Target, the bacterial crossover junction endodeoxyribonuclease RuvC: MVIGFDPGIATTGYGVVSGSSRGDGRYVARTHGVIETTAETPTPERLAYIHDRVSLLLRHHKPSGAAVEKLFFGRNAPTAMAVGQARGVILLALAQARVPVVEYTPLEVKSALAGFGRAPKAQMQRMIQVLLELDAIPRPDDAADGLALALTYLRLAAGRLARAGASADM

Starting design, a 76-residue minibinder: EKPSEVIRNFKKQANFLIKNMGDEGFLIGELKVTIAQAKIFREDNVKDPKDKKELKKLIKKAAKIIKKLKKRLKRR

Predicted structure:
């Protein structure tokens, strides 16, 4: 069982995914959702709230690992600082809970799930729905991104030994 | 990304999985991912009939292998 986080100070997405208990190659979405804060709340209190909610998720689900979106430096993104703050709080909660962390770029998630790095968001959402056998595309988008990160982690970890020779080509 | 390059990567992925005869559950799961990727890519990103036929052929091959693996898995 693994958890994925899509960091953001206003909205942090999360998704919890496990492999099937029968070992039949199926993936199960256990839960997904968002952690929301409002701009009217001072930043330290917003970050404390995110930390508290992430810590609660980790105590409740007890994941064996977590996937977090790797921060990519854009040229100038006013929200990059806020994303970095939320991301740092999430990483702190994971370290305190002793949950191992793997980081993925958006390119890596898209390549893993859709098979190519420029997959449109709508196509990524269809992939998540199909692979997790969901009746509908998960909402909101941030929660779907959390599921995508968790699914990427679980899939790549399960494939590690089988790909040892092929991954050296990267 | 050119469709031919993406299709070649789908073929490489499937061929690697076929060569790694082992855990049936793992191979079934990874081949299902390859099938889903190829189906959606064919529907959303491919216009050339030759490329569509290539993907249809890959999907059929992977589906047959999944059937064989599922039979082996049921014996366990």
């Amino acid at each position: 069982m693994v958890i994925g986080f899509d960091p953001g100070i206003a909205t942090t997405g999360y998704g919890v995914v496990s492999g099937s208990s029968r070992g039949d190659g199926r993936y199960v979405a256990r839960t997904h959702g968002v952690i929301e804060t409002t701009a009217e709340t001072p930043t330290p209190e917003r970050l404390a709230y995110i930390h508290d909610r992430v810590s609660l998720l980790l105590r409740h689900h007890k994941p064996s690992g977590a996937a977090v979106e790797k921060l990519f430096f854009g040229r100038n993104a006013p929200t990059a600082m806020a994303v970095g703050q939320a991301r740092g709080v999430i990483l702190l909660a994971l370290a305190q809970a002793r949950v191992p962390v793997v980081e993925y770029t958006p390119l890596e998630v898209k390549s893993a799930l859709a098979g190519f790095g420029r997959a449109p968001k709508a196509q990524m959402q269809r992939m998540i729905q199909v692979l997790l056998e969901l009746d509908a595309i998960p909402r909101p988008d941030d929660a779907a991104d959390g599921l995508a990160l968790a699914l990427t982690y679980l899939r790549l970890a399960a494939g590690r030994l089988a790909r040892a020779g092929a991954s050296a080509d990267m | 990304e050119k469709p031919s390059e993406v299709i070649r990567n789908f073929k490489k992925q499937a061929n690697f999985l076929i060569k790694n005869m082992g855990d049936e559950g793992f191979l079934i799961g990874e081949l299902k991912v390859t099938i889903a990727q190829a189906k959606i890519f064919r529907e959303d990103n491919v216009k050339d009939p030759k490329d569509k036929k290539e993907l249809k052929k890959l999907i059929k091959k992977a589906a047959k292998i999944i059937k064989k693996l599922k039979k082996r898995l049921k014996r366990r």

The site combined a loop (G115 to R118), helical residues offering nonpolar surface (M127, L131) or exposed backbone (A112, L113), and the positive charges of R126 and R155. The binder met it mainly with its second helix. Every structure and binding effect described here came from computation, not measurement. Each candidate was compared with the baseline, the best design up to that point.

## Candidate 1

The swaps were E to W at position 1 and L to V at position 73. E1 had packed against target F116 and R118 and hydrogen-bonded to that loop's backbone, while L73 grazed target G23 and D24. The modelled interaction got weaker. W1 kept the packing without the hydrogen bonds, and V73 made no lasting contact; either loss may have mattered.

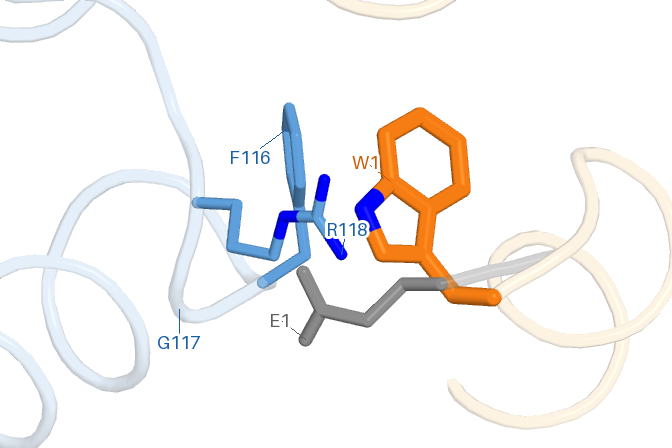
E to W at position 1 beside target F116, G117 and R118, with the old side chain gray, the new orange and target residues blue. The close-ups each come from a single predicted structure, whose polar contacts are dashed; the text follows the consensus of the predictions, so the two can differ.

## Candidate 2

This candidate carried E to N at position 1, the loop contact, and D to N at position 44, which had formed a salt bridge with target R126. The predicted effect was neutral. N1 only brushed target R118, N44 rested against Q123, and binder E43 also lost its bridge to R126. These polar contacts seemed dispensable.

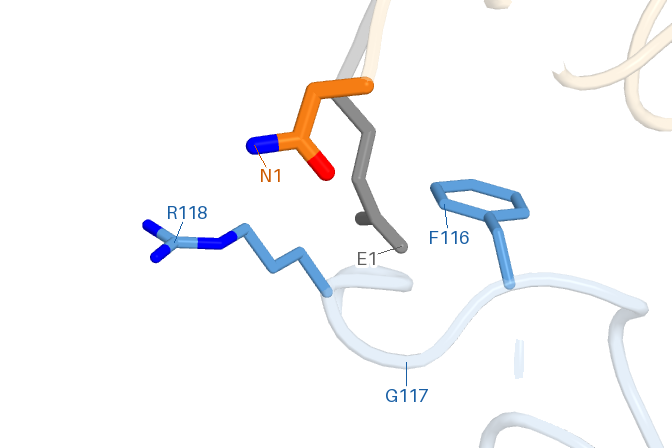
E to N at position 1, with target F116, G117 and R118.

## Candidate 3

E to F at position 1, again at the loop, accompanied N to Y at position 20, previously without a stable contact. Predicted binding was essentially unchanged. F1 packed as W1 had, and Y20 skimmed target A166. Lost hydrogen bonds alone therefore seemed a poor explanation for candidate 1.

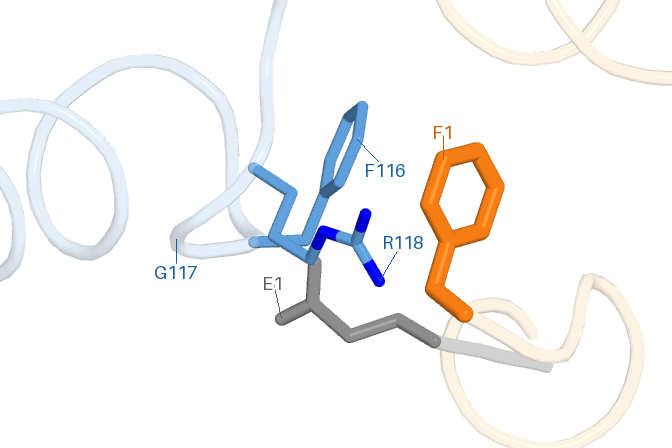
E to F at position 1, with target F116, G117 and R118.

## Candidate 4

The swaps were Q to L at position 37 and R to Q at position 76. Q37 had hydrogen-bonded to the backbone of target A112 and L113 and packed on L113, A114 and M127; R76 had no steady partner. The candidate was predicted to bind far worse. L37 retained only M127, Q76 remained free, and the binder shifted. Leucine's side chain cannot hydrogen-bond, so an anchor was probably lost.

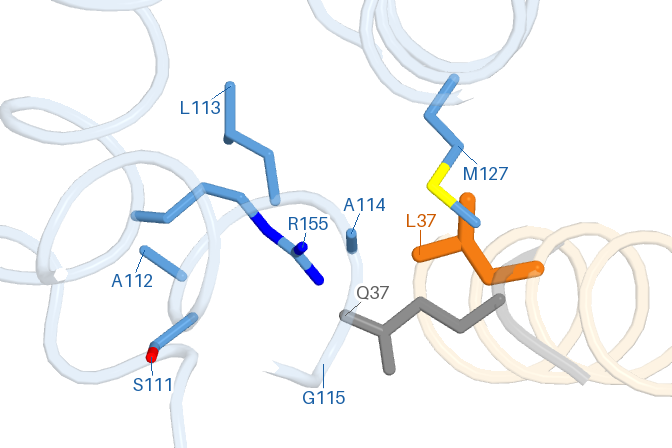
Q to L at position 37, with target A112, L113, A114 and M127.

## Candidate 5

Q to E at position 37, the backbone contact, came with L to M at position 73, at the edge of the site. The predicted effect was strongly negative, and no reliable pose emerged. Glutamate resembles glutamine in shape but lacks its hydrogen-bond donor, so it plausibly put an unsatisfied charge against backbone carbonyls.

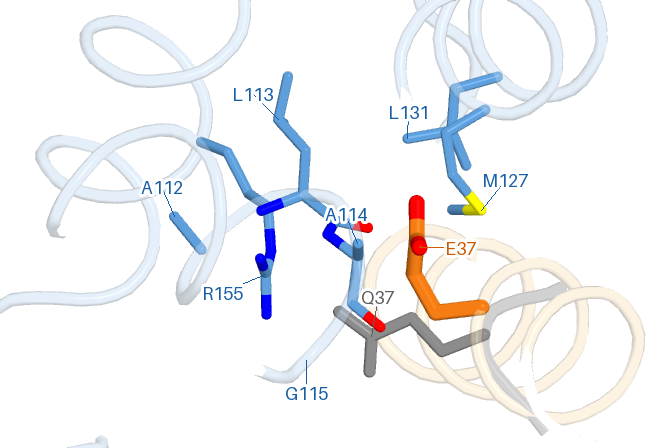
Q to E at position 37, laid onto the earlier design's pose, with target A112, L113 and M127.

## Candidate 6

Here the swaps were F to W at position 26 and E to D at position 30. F26 had lain against target A158, G159 and A162, and E30 had paired with R155. By the score, the candidate was level with the baseline. D30 preserved the salt bridge, while W26 merely grazed target A164, suggesting that the original ring's packing contributed little.

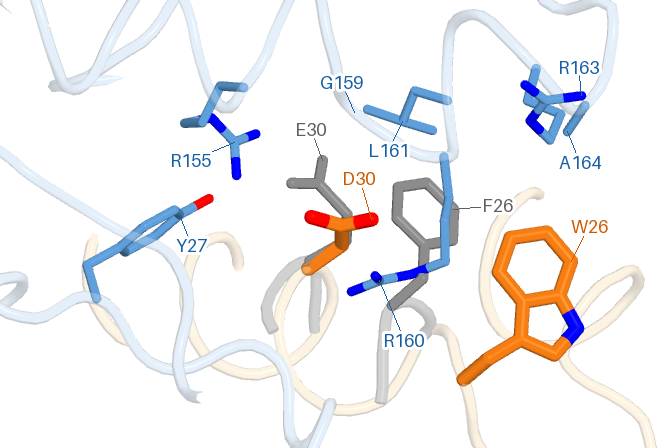
F to W at position 26 and E to D at position 30, with target R155, G159 and A164.

## Candidate 7

G to T at position 29 was combined with I to F at position 40. G29 had scarcely reached target G25, whereas I40 packed on Q123, R126 and M127. The modelled interaction got stronger, and both swaps entered the baseline. In a shifted pose, T29 hydrogen-bonded to the backbone of target D24 and packed on G25 and R26, while F40 extended its reach to V130. The new polar anchor, the broader nonpolar cover or both could have helped.

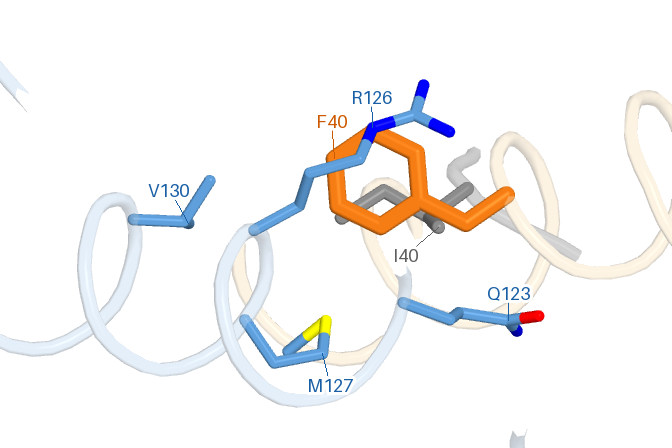
I to F at position 40, with target Q123, R126, M127 and V130.

## Candidate 8

The swaps were F to N at position 10 and F to L at position 40. F10 had rested on target G115, and F40 on the patch from Q123 to V130. Predicted binding was much worse, with no dependable pose. Because isoleucine had served at position 40, losing F10 may have been the greater harm, although neither swap was tested alone.

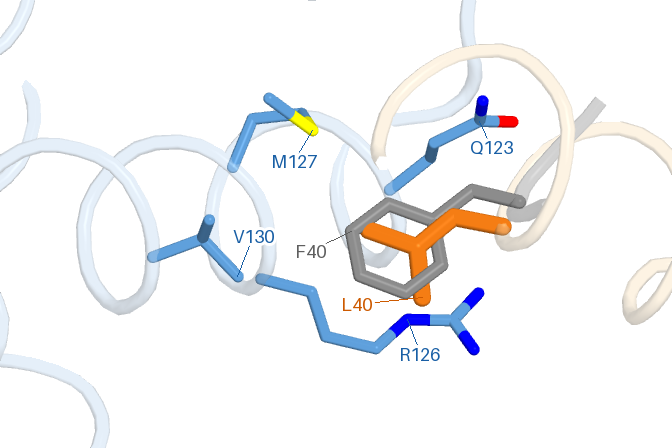
F to L at position 40, with target Q123, R126, M127 and V130.

## Candidate 9

E to K at position 1 joined F to V at position 40. E1 had contacted target F116 and G117, and F40 the same helical patch. This candidate was inferior by the score. K1 lost hold of the target, V40 reached only Q123 and M127, and the shifted pose broke binder T29's hydrogen bond. Valine was probably too small to cover the patch.

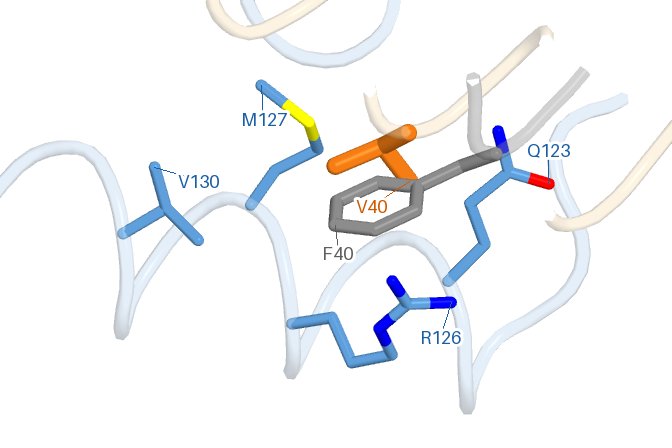
F to V at position 40, with target Q123, R126, M127 and V130.

## Candidate 10

The swaps were F to I at position 10, which sat on target G115, and A to R at position 36, which lay against M127 and V130. The modelled interaction got far weaker. I10 made no stable contact, R36 added target L131, and the binder moved. A long, charged residue may have crowded this nonpolar spot, or the flat ring against glycine may have been missed.

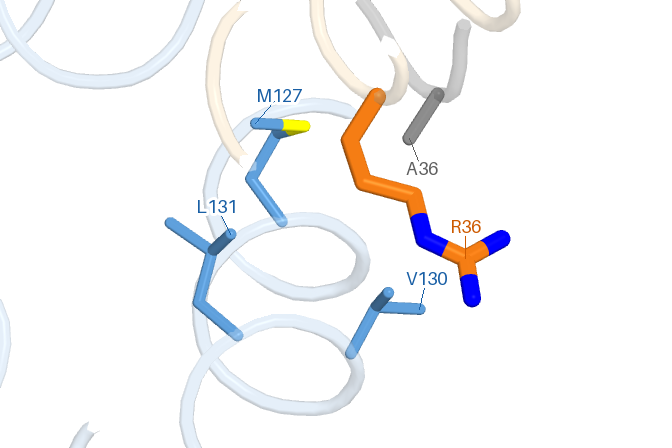
A to R at position 36, with target M127, V130 and L131.

## Candidate 11

M to I at position 21 came with F to K at position 26. M21 had lacked a steady partner, and F26 by now packed on target R160. The predicted effect was positive, so both swaps were kept. I21 brushed R160, K26 settled against target D24, and a shift brought binder K11 and K12 onto the target's C-terminal tail. Lysine plausibly suited the acidic D24, though no salt bridge appeared.

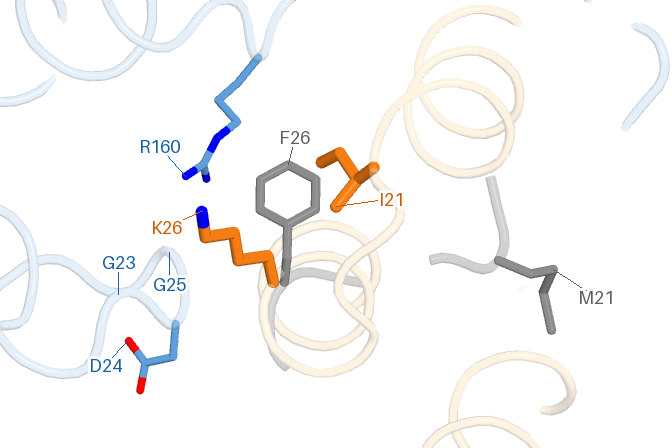
F to K at position 26 and M to I at position 21, with target D24 and R160.

## Candidate 12

The swaps were K to Y at position 11 and A to I at position 36. K11 had touched target A168 and M170, and A36 touched M127 and V130. The candidate was predicted to bind worse. Y11 and binder K12 left the tail, and I36 gained no new partners. Extra bulk at position 36 may again have been unwelcome, but the tail losses confounded that reading.

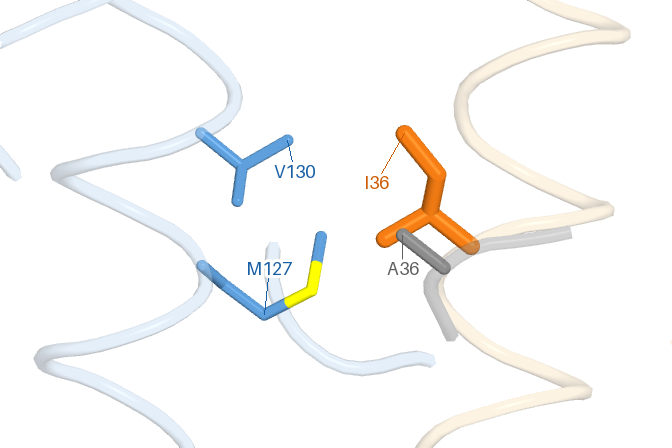
A to I at position 36, with target M127 and V130.

## Candidate 13

G to R at position 25 was paired with Q to R at position 37. Binder G25 had grazed target D24, while Q37 hydrogen-bonded to the L113 backbone and packed on A114 and M127. The candidate was superior by the score and became the baseline, despite losing tail contacts. R25 packed on target D24, and R37 bonded to the backbone of both A112 and L113 and added G115. Arginine's hydrogen-bond donors apparently suited this spot, even near the like-charged target R155.

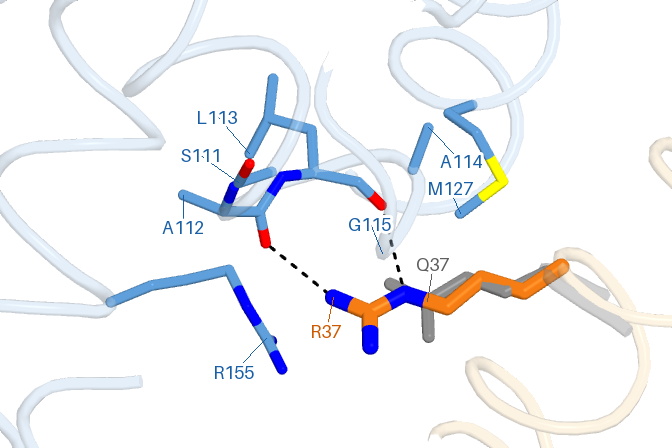
Q to R at position 37, with target A112, L113, G115 and R155.

## Candidate 14

The swaps were K to A at position 26, which had touched target D24, and N to D at position 45, which had touched F116. The predicted effect was severely negative, leaving no trustworthy pose. Position 26 had accepted very different residues, so a charge beside the F116 ring was a plausible, unproven cause.

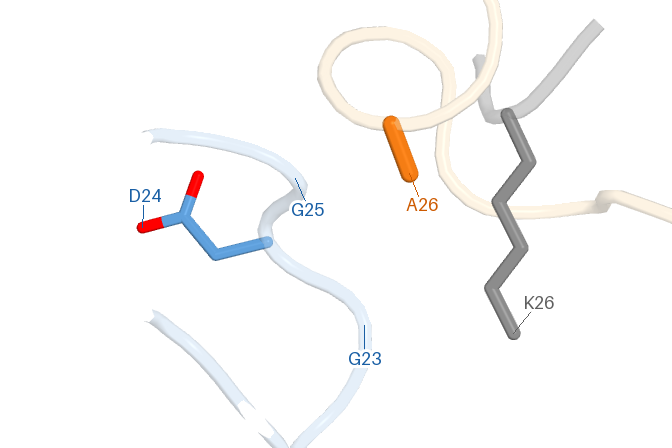
K to A at position 26, with target G23, D24 and G25.

## Candidate 15

E to D at position 30 accompanied R to Q at position 37. E30 had bridged to target R155, and R37 had held the A112 and L113 backbone. The modelled interaction stayed about the same, and the baseline stood. D30 switched to target R160, Q37 kept the L113 bond, and binder Q13 gained backbone bonds near R160. Either donor seemed adequate at position 37, so arginine there could not be credited with the earlier gain.

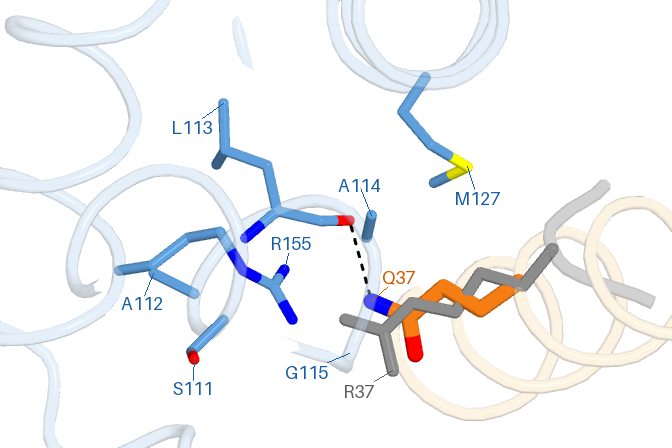
R to Q at position 37, with target A112, L113, A114 and M127.

## Candidate 16

The swaps were F to D at position 40, from the patch around target M127, and N to R at position 45, beside F116. The candidate was predicted to bind far worse and found no credible pose. Both swaps put charges against largely nonpolar surfaces, where shedding water would likely be costly.

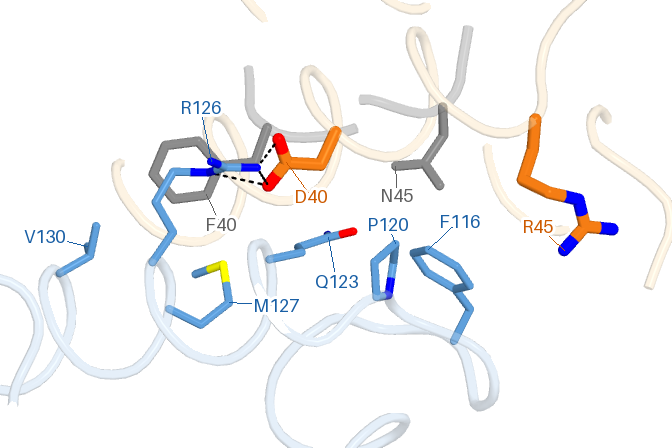
F to D at position 40 and N to R at position 45, with target F116, R126, M127 and V130.

## The final design

Candidate 13 was the best overall, predicted to bind far better than the start through a confidently modelled interface. It carried I21, R25, K26, T29, R37 and F40.

Final sequence: EKPSEVIRNFKKQANFLIKNIGDERKLITELKVTIARAKFFREDNVKDPKDKKELKKLIKKAAKIIKKLKKRLKRR

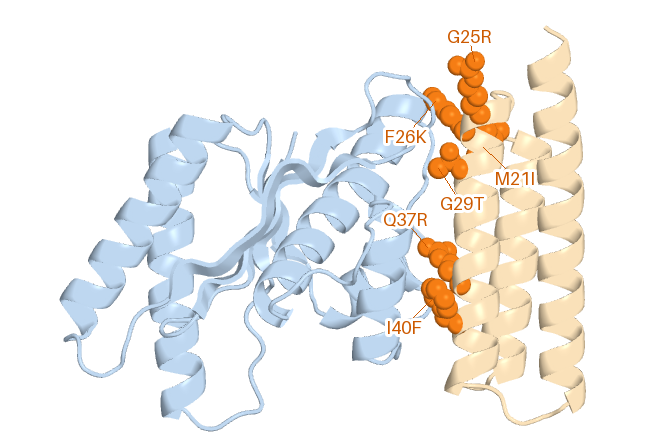
The whole final complex, target pale blue and binder pale orange, with side chains that differ from the start as orange spheres.

Since swaps came in pairs, the lessons for single positions remained inferences. The predictions favored a hydrogen-bond donor, Q or R, at binder position 37 against the target's A112 and L113 backbone. They favored a large aromatic at 40 over target M127 and V130, a small residue at 36 beside it, and F10 against target G115. Near target D24, they favored threonine at 29 and basic residues at 25 and 26. Either acid served at 30, and the salt bridges to target R126 appeared optional. They disfavored designs with L or E at 37, smaller or acidic residues at 40, bulk at 36, no ring at 10, or either charge at 45.